Designing a minibinder for acyl carrier protein

One serine defines acyl carrier protein: throughout the family, it bears the arm that holds growing acyl chains. In our target, from Maridesulfovibrio sp., that serine sits at the start of a helix lined with leucines and followed by an acidic loop. A 92-residue minibinder faces this site with its first and third helices.

Target sequence: MRPTKTEIIEQVKQVTAQVMGLNSLKLKEEFHYIADLGTDSLSMLQIKLELEDLYDIDIPDEHITKISSIGSTGDYLLERLSEES

Starting binder: SYLAVEAVIRAVRRRIRILRRIREEEEDEEDLKEAEEALRQLEELLKMLKELKASGSPNVREELEKIANILKPVMRVYRRIREKFRRKKAAQ

In silico complex, binder last:
């Protein structure tokens, strides 16, 4: 069963909240990891790895700029999951 | 934190599994050597991660950052190997 964009965004929020110690209900799609959440490099690595494990994909380091916000991460994952099927 | 160490361990184990499958199927001698070298490097990093997890170190975050810096170039090689292998399989 292929996840919807809404479901992917909710998963990204949950992973982000878990890693950052935040309330997922207060996270918004437009939030940038660095500018809005202050995510450091190790936390960003953890978020990346958790999403890779959740969706069984490989996110190259050069794609890190494509996962700069919660929303862009959701768009990226939706695209990657359509390519992997 | 230890949750971050666990995440890296899972990521490394996943890539080791994939490289082992590539090693079993790769017919090109030079590509096989490259896959075997990447596999050895990931297996060594996995050992380091497991030792860090078991150590109870108060500096887990700093130690994990050092390991992650070593892991980044190995991950680049891994991705190159996997992409090359995928292209060969698609051409068959």
């Amino acid at each position: 069963m292929r996840p919807t964009k809404t479901e992917i965004i909710e998963q990204v929020k949950q992973v982000t909240a878990q890693v950052m110690g935040l309330n997922s209900l207060k996270l918004k799609e437009e939030f940038h990891y660095i500018a809005d959440l202050g995510t450091d490099s190790l936390s960003m690595l953890q978020i990346k790895l958790e999403l890779e494990d959740l969706y069984d994909i490989d996110i190259p380091d050069e794609h890190i700029t494509k996962i700069s916000s919660i929303g862009s991460t959701g768009d990226y994952l939706l695209e990657r999951l359509s390519e992997e099927s | 934190s230890y949750l971050a160490v666990e995440a890296v361990i899972r990521a490394v184990r996943r890539r080791i599994r994939i490289l082992r499958r590539i090693r079993e199927e790769e017919e090109d001698e030079e590509d096989l050597k490259e896959a075997e070298e990447a596999l050895r490097q990931l297996e060594e990093l996995l050992k380091m991660l497991k030792e860090l997890k078991a150590s109870g170190s108060p500096n887990v975050r700093e130690e994990l950052e050092k390991i992650a810096n070593i892991l980044k170039p190995v991950m680049r090689v891994y991705r190159r190997i996997r992409e090359k292998f995928r292209r060969k399989k698609a051409a068959q």

All structures and binding effects here are computed predictions, with no experimental measurement behind them. Each mutant is made from and compared with the template, the best design so far. Edits always refer to the binder.

1. Problem: What does V8->F do in helix 1? Solution: It comes out ahead in the prediction and becomes the template. Valine touches only the target's L49, whereas phenylalanine packs against L42, L45, Q46 and L49. The ring probably helps by covering a hydrophobic patch that valine cannot span. Binder K72 also gains contact with target L45.

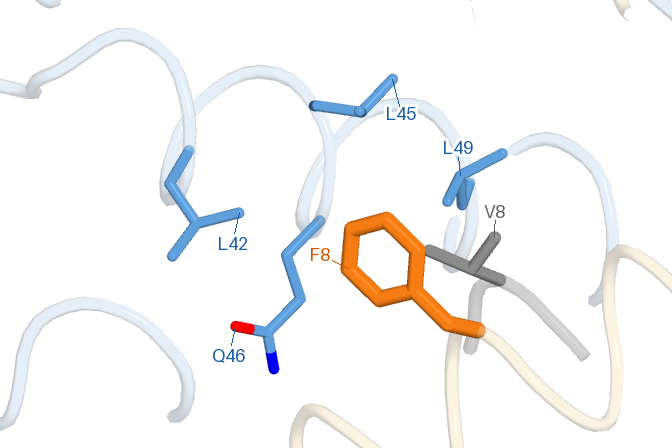
V8->F beside target L42, L45, Q46 and L49, with the old side chain gray, the new one orange and the target's residues blue. Each close-up shows one of several predicted models, with close polar atoms joined by dashes; the text follows the consensus of the predictions, so the two can differ.

2. Problem: How does A4->M/R14->K fare, with both edits in helix 1? Solution: The pair is superior by the score, and both are kept. Alanine only grazes the target's Q46, while the longer methionine rests on Q46 and L42. Lysine keeps arginine's salt bridge to target D56 and adds D53, but gives up D58 and the I57 backbone. Neither edit can be credited alone.

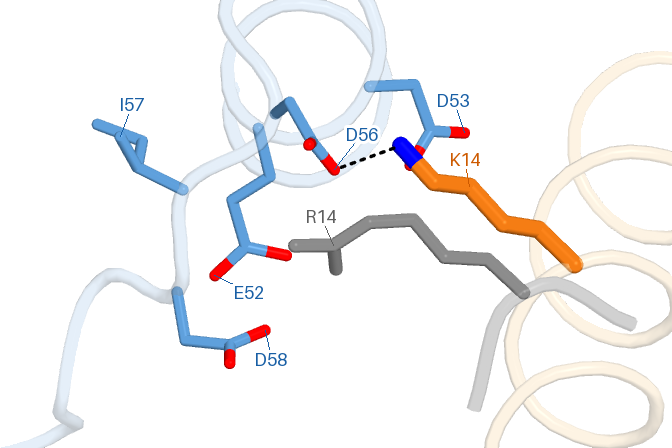
R14->K with target E52, D53, D56, I57 and D58.

3. Problem: What happens with A11->G in helix 1? Solution: The mutant falls far behind in the prediction and is dropped. Alanine's methyl group sits against the target's L49, and glycine is left just brushing D53. The cost may reflect both lost packing and glycine's tendency to destabilize helices.

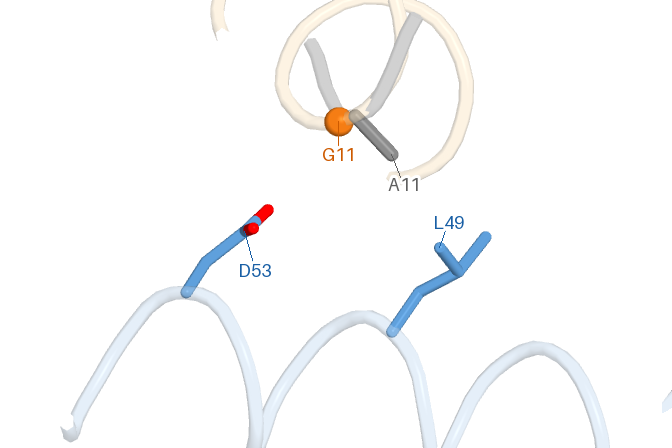
A11->G with target L49 and D53.

4. Problem: What is the effect of E65->Q in helix 3? Solution: By the score it is superior, so it joins the template. Glutamate packs on the target's L42 but holds a negative charge near D40. Glutamine is neutral and makes only faint contact with S41 and L42. Relief from repulsion likely outweighs the lost packing.

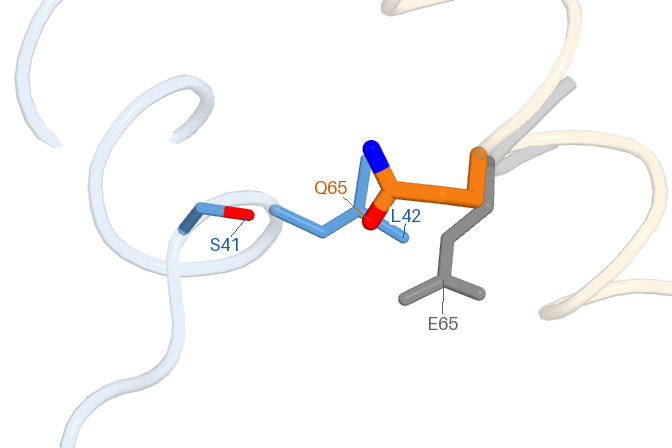
E65->Q with target S41 and L42.

5. Problem: How does R86->V compare, late in helix 3? Solution: It comes out behind in the prediction, and arginine stays. R86 forms a salt bridge with the target's D58, while short, uncharged valine makes no lasting contact. This suggests that even the far end of the helix contributes through charge pairing.

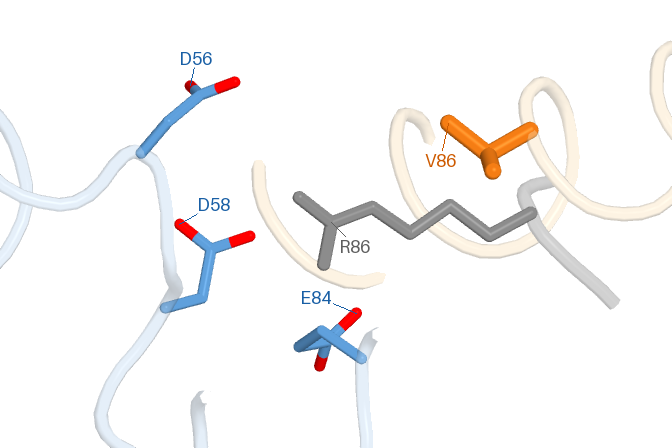
R86->V with target D56, D58 and E84.

6. Problem: What about R82->Q, one turn earlier? Solution: This mutant is far inferior by the score and is set aside. Arginine bridges to the target's D56 and D58, but glutamine scarcely reaches D58. Binder R86 loses its D58 bridge too, and a new one from binder R10 to target E50 does not compensate. The acidic loop appears to need positive charge here.

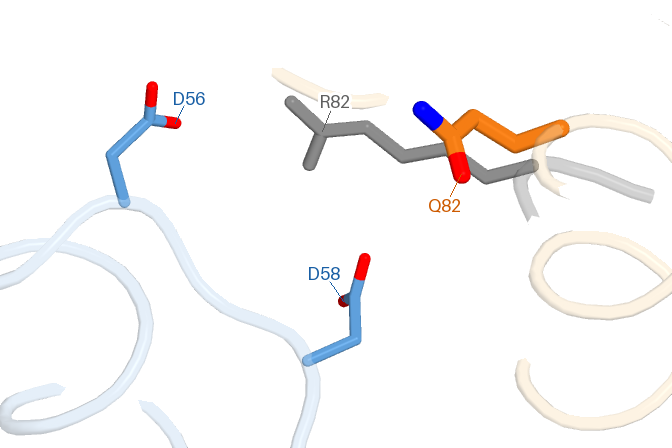
R82->Q with target D56 and D58.

7. Problem: Where does R61->K/K72->R in helix 3 leave the design? Solution: It comes out about level in the prediction, so the template is unchanged. K61 keeps the salt bridge to target D40 and the packing on L42, but loses a hydrogen bond to S43. R72 still lies against target L45 and adds a hydrogen bond to the S41 backbone. Both edits preserve charge, and their effects may be small or may cancel.

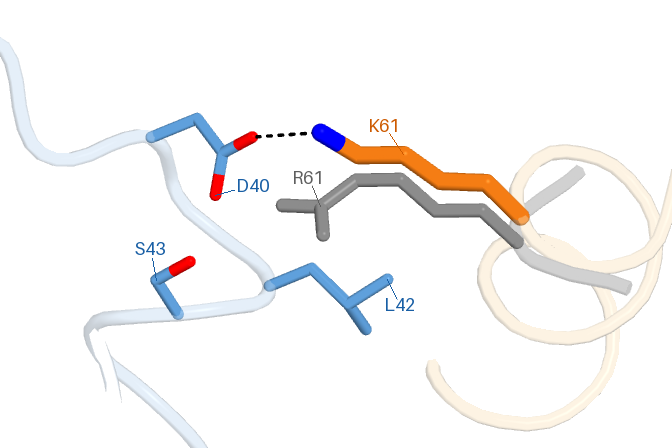
R61->K with target D40, L42 and S43.

8. Problem: What comes of F8->W/Q65->Y, in helices 1 and 3? Solution: The prediction puts the pair far behind, and it is discarded. Tryptophan keeps the target's L42 and L45 and hydrogen-bonds to Q46, but loses L49. Tyrosine settles against L42, which glutamine hardly touched. Binder A7 and A11 lose packing, so the added bulk may push helix 1 out of place, though either edit could be responsible.

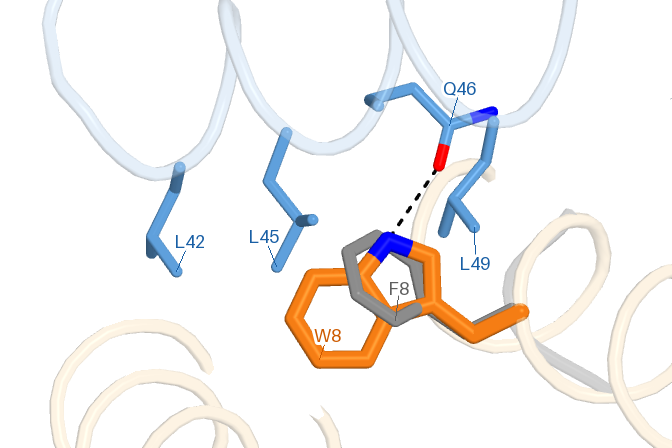
F8->W with target L42, L45, Q46 and L49.

9. Problem: How does Y78->F in helix 3 fare? Solution: The score is essentially unchanged, and tyrosine stays. Either ring only skims the target's D58, so the hydroxyl seems to matter little in this template. Binder F8 also loses its packing on target L49, with no evident cost.

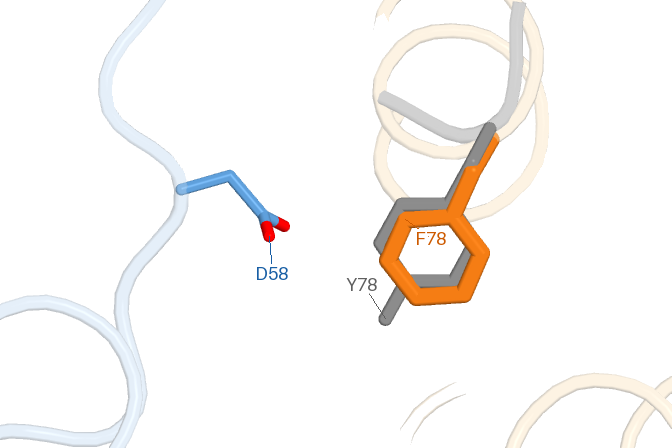
Y78->F with target D58.

10. Problem: What does R79->L do at the next position? Solution: It is inferior by the score and is not kept. Arginine packs on the target's D58 and bridges to D61, although it lies near the positive K48. Leucine packs on D58 and P60 but offers no polar group to these charged surroundings, which may explain the result. Binder K14 also loses packing and a backbone hydrogen bond at target D53.

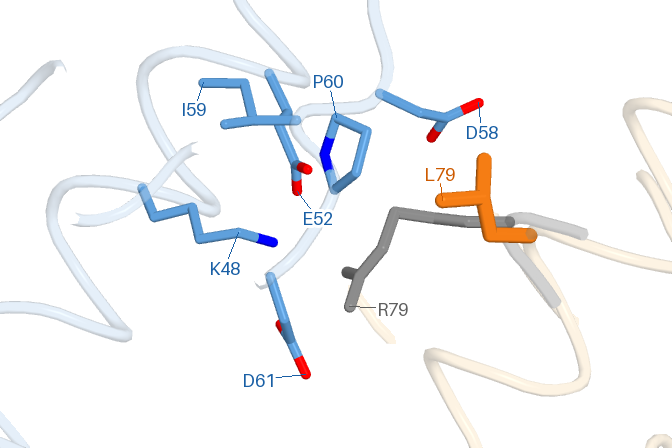
R79->L with target K48, E52, D58, I59, P60 and D61.

11. Problem: What happens with R15->V/R61->K, in helices 1 and 3? Solution: The mutant lands far behind in the prediction, and the template stands. In the template, R15 bridges to the target's E52 and D53, and R61 engages D40, L42 and S43. The mutant cannot be placed reliably on the target, so its contacts are unknown. Since R61->K was tolerated in mutant 7, losing R15 is the likelier cause, though this pair does not isolate it.

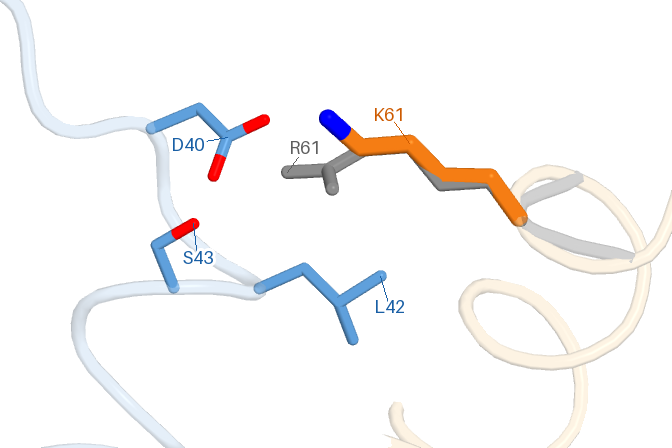
R61->K with target D40, L42 and S43, with the mutant laid onto the template's pose.

12. Problem: How does M75->L/R82->I in helix 3 compare? Solution: By the score it is far inferior, and neither edit is kept. Methionine brushes the target's L49, and leucine touches L45 and L49 just as lightly. Isoleucine gives up arginine's bridges to target D56 and D58 for a glancing contact with D58. That echoes mutant 6, although M75->L may contribute.

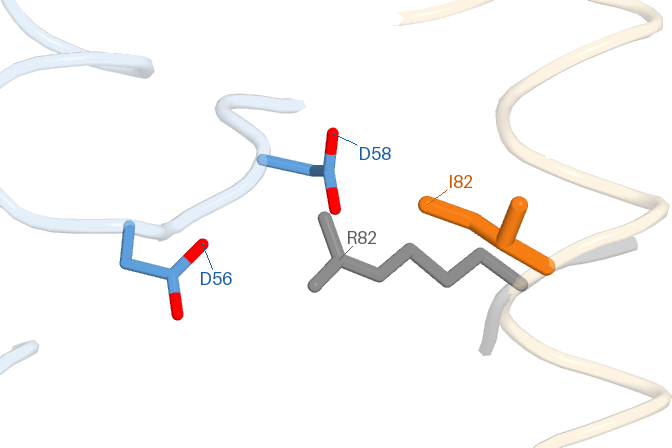
R82->I with target D56 and D58.

13. Problem: What is the effect of R15->E in helix 1? Solution: It comes out far behind in the prediction and is dropped. The binder adopts a different pose, with glutamate on the target's L42 and near the like-charged D40. In the template's pose it would face target E52 and D53, arginine's former partners. Turning that attraction into repulsion plausibly drives the move.

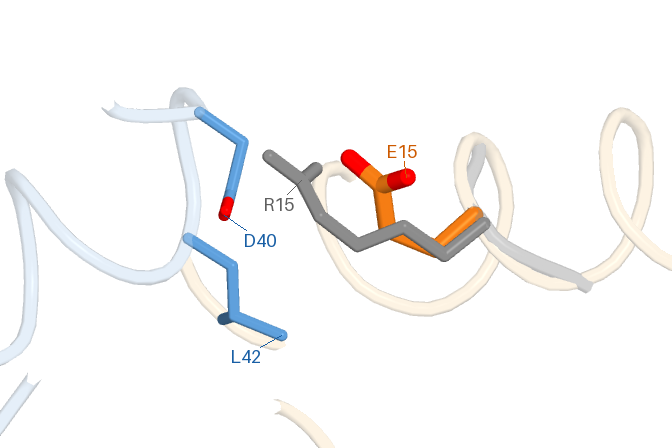
R15->E with target D40 and L42, with the old binder laid onto the new pose.

14. Problem: Where does R82->Y in helix 3 leave the design? Solution: The mutant is far inferior by the score, so R82 remains. Tyrosine makes no persistent contact in place of the bridges to target D56 and D58, and binder R15 picking up D58 does not rescue it. Polar, aliphatic and aromatic replacements all point to a need for arginine's charge and reach.

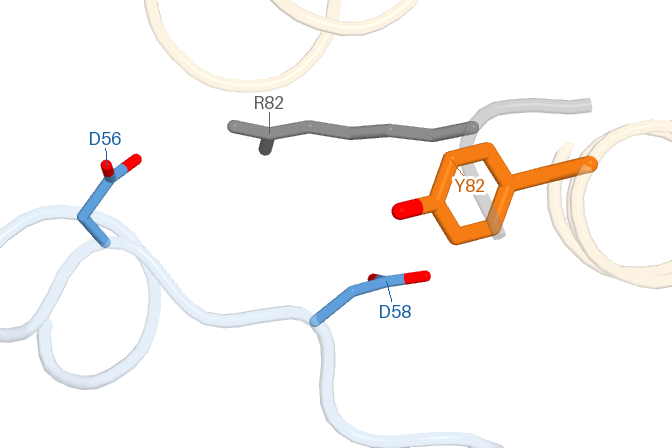
R82->Y with target D56 and D58.

15. Problem: What does F8->I do in helix 1? Solution: The prediction places it behind, and phenylalanine stays. Isoleucine only grazes the target's L45 and L49, without the ring's packing on L42 and Q46. Binder K72 also slips off L45. As with valine, a short branched side chain seems unable to cover this patch.

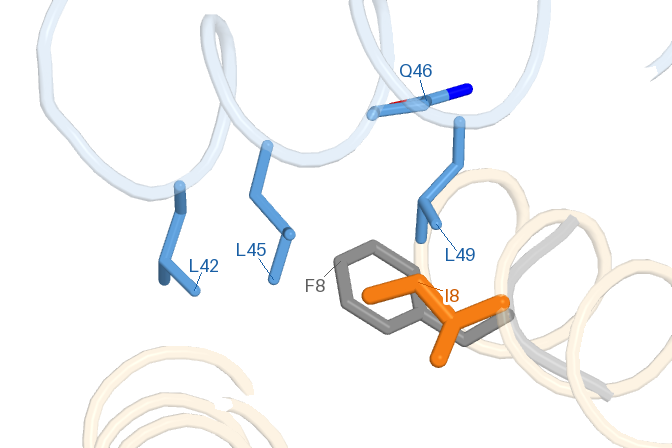
F8->I with target L42, L45, Q46 and L49.

16. Problem: How does R79->Y in helix 3 fare? Solution: It comes out ahead in the prediction and becomes the template. Tyrosine gives up the bridge to target D61, but hydrogen-bonds to K48 and E52 and packs on E52, D58 and P60. Leucine also removed the like charge near K48, so the advantage probably lies in the ring and its hydroxyl. The gain comes despite binder R82 losing its bridge to target D56.

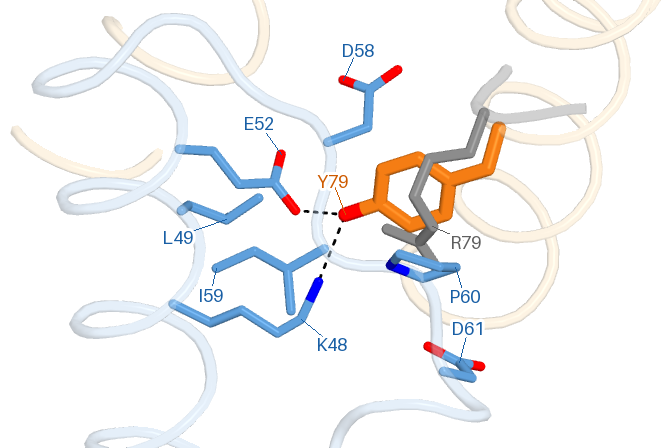
R79->Y with target K48, L49, E52, D58, I59, P60 and D61.

The best design overall carries A4->M/V8->F/R14->K/E65->Q/R79->Y. It comes out far ahead of the starting binder in the prediction, and its interface is modelled with confidence.

Final binder: SYLMVEAFIRAVRKRIRILRRIREEEEDEEDLKEAEEALRQLEELLKMLKELKASGSPNVREELQKIANILKPVMRVYYRIREKFRRKKAAQ

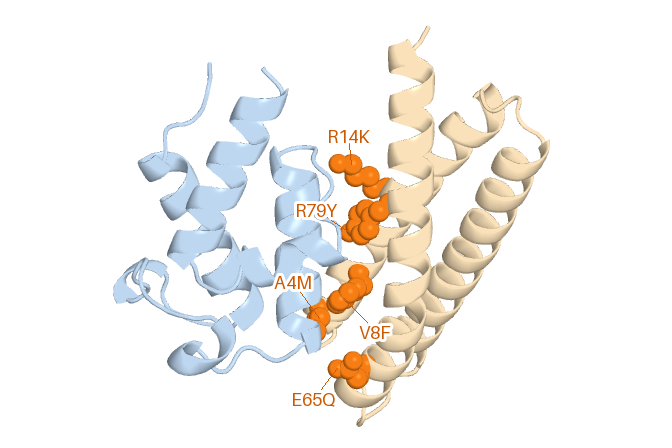
The whole final complex, with the target pale blue, the binder pale orange and the side chains that differ from the start as orange spheres.

What does this target want from a binder? The predictions favor a close hydrophobic fit over the target's L42, L45, Q46 and L49. Phenylalanine suits binder position 8, with alanine at 11 and further packing from M4, A7, L64 and K72.

Around that patch, they favor long, positive side chains. Binder R15 pairs with target E52 and D53, and binder R82 and R86 with D58. Binder K14, R61 and R76 add bridges to target D53, D40 and D61, respectively. At binder position 79, facing mixed charges, tyrosine does best by combining packing with hydrogen bonds.

The predictions argue against acidic residues at binder positions 15 and 65, uncharged replacements at 82 and 86, leucine at 79, glycine at 11, short branched side chains at 8, and tryptophan at 8 combined with tyrosine at 65.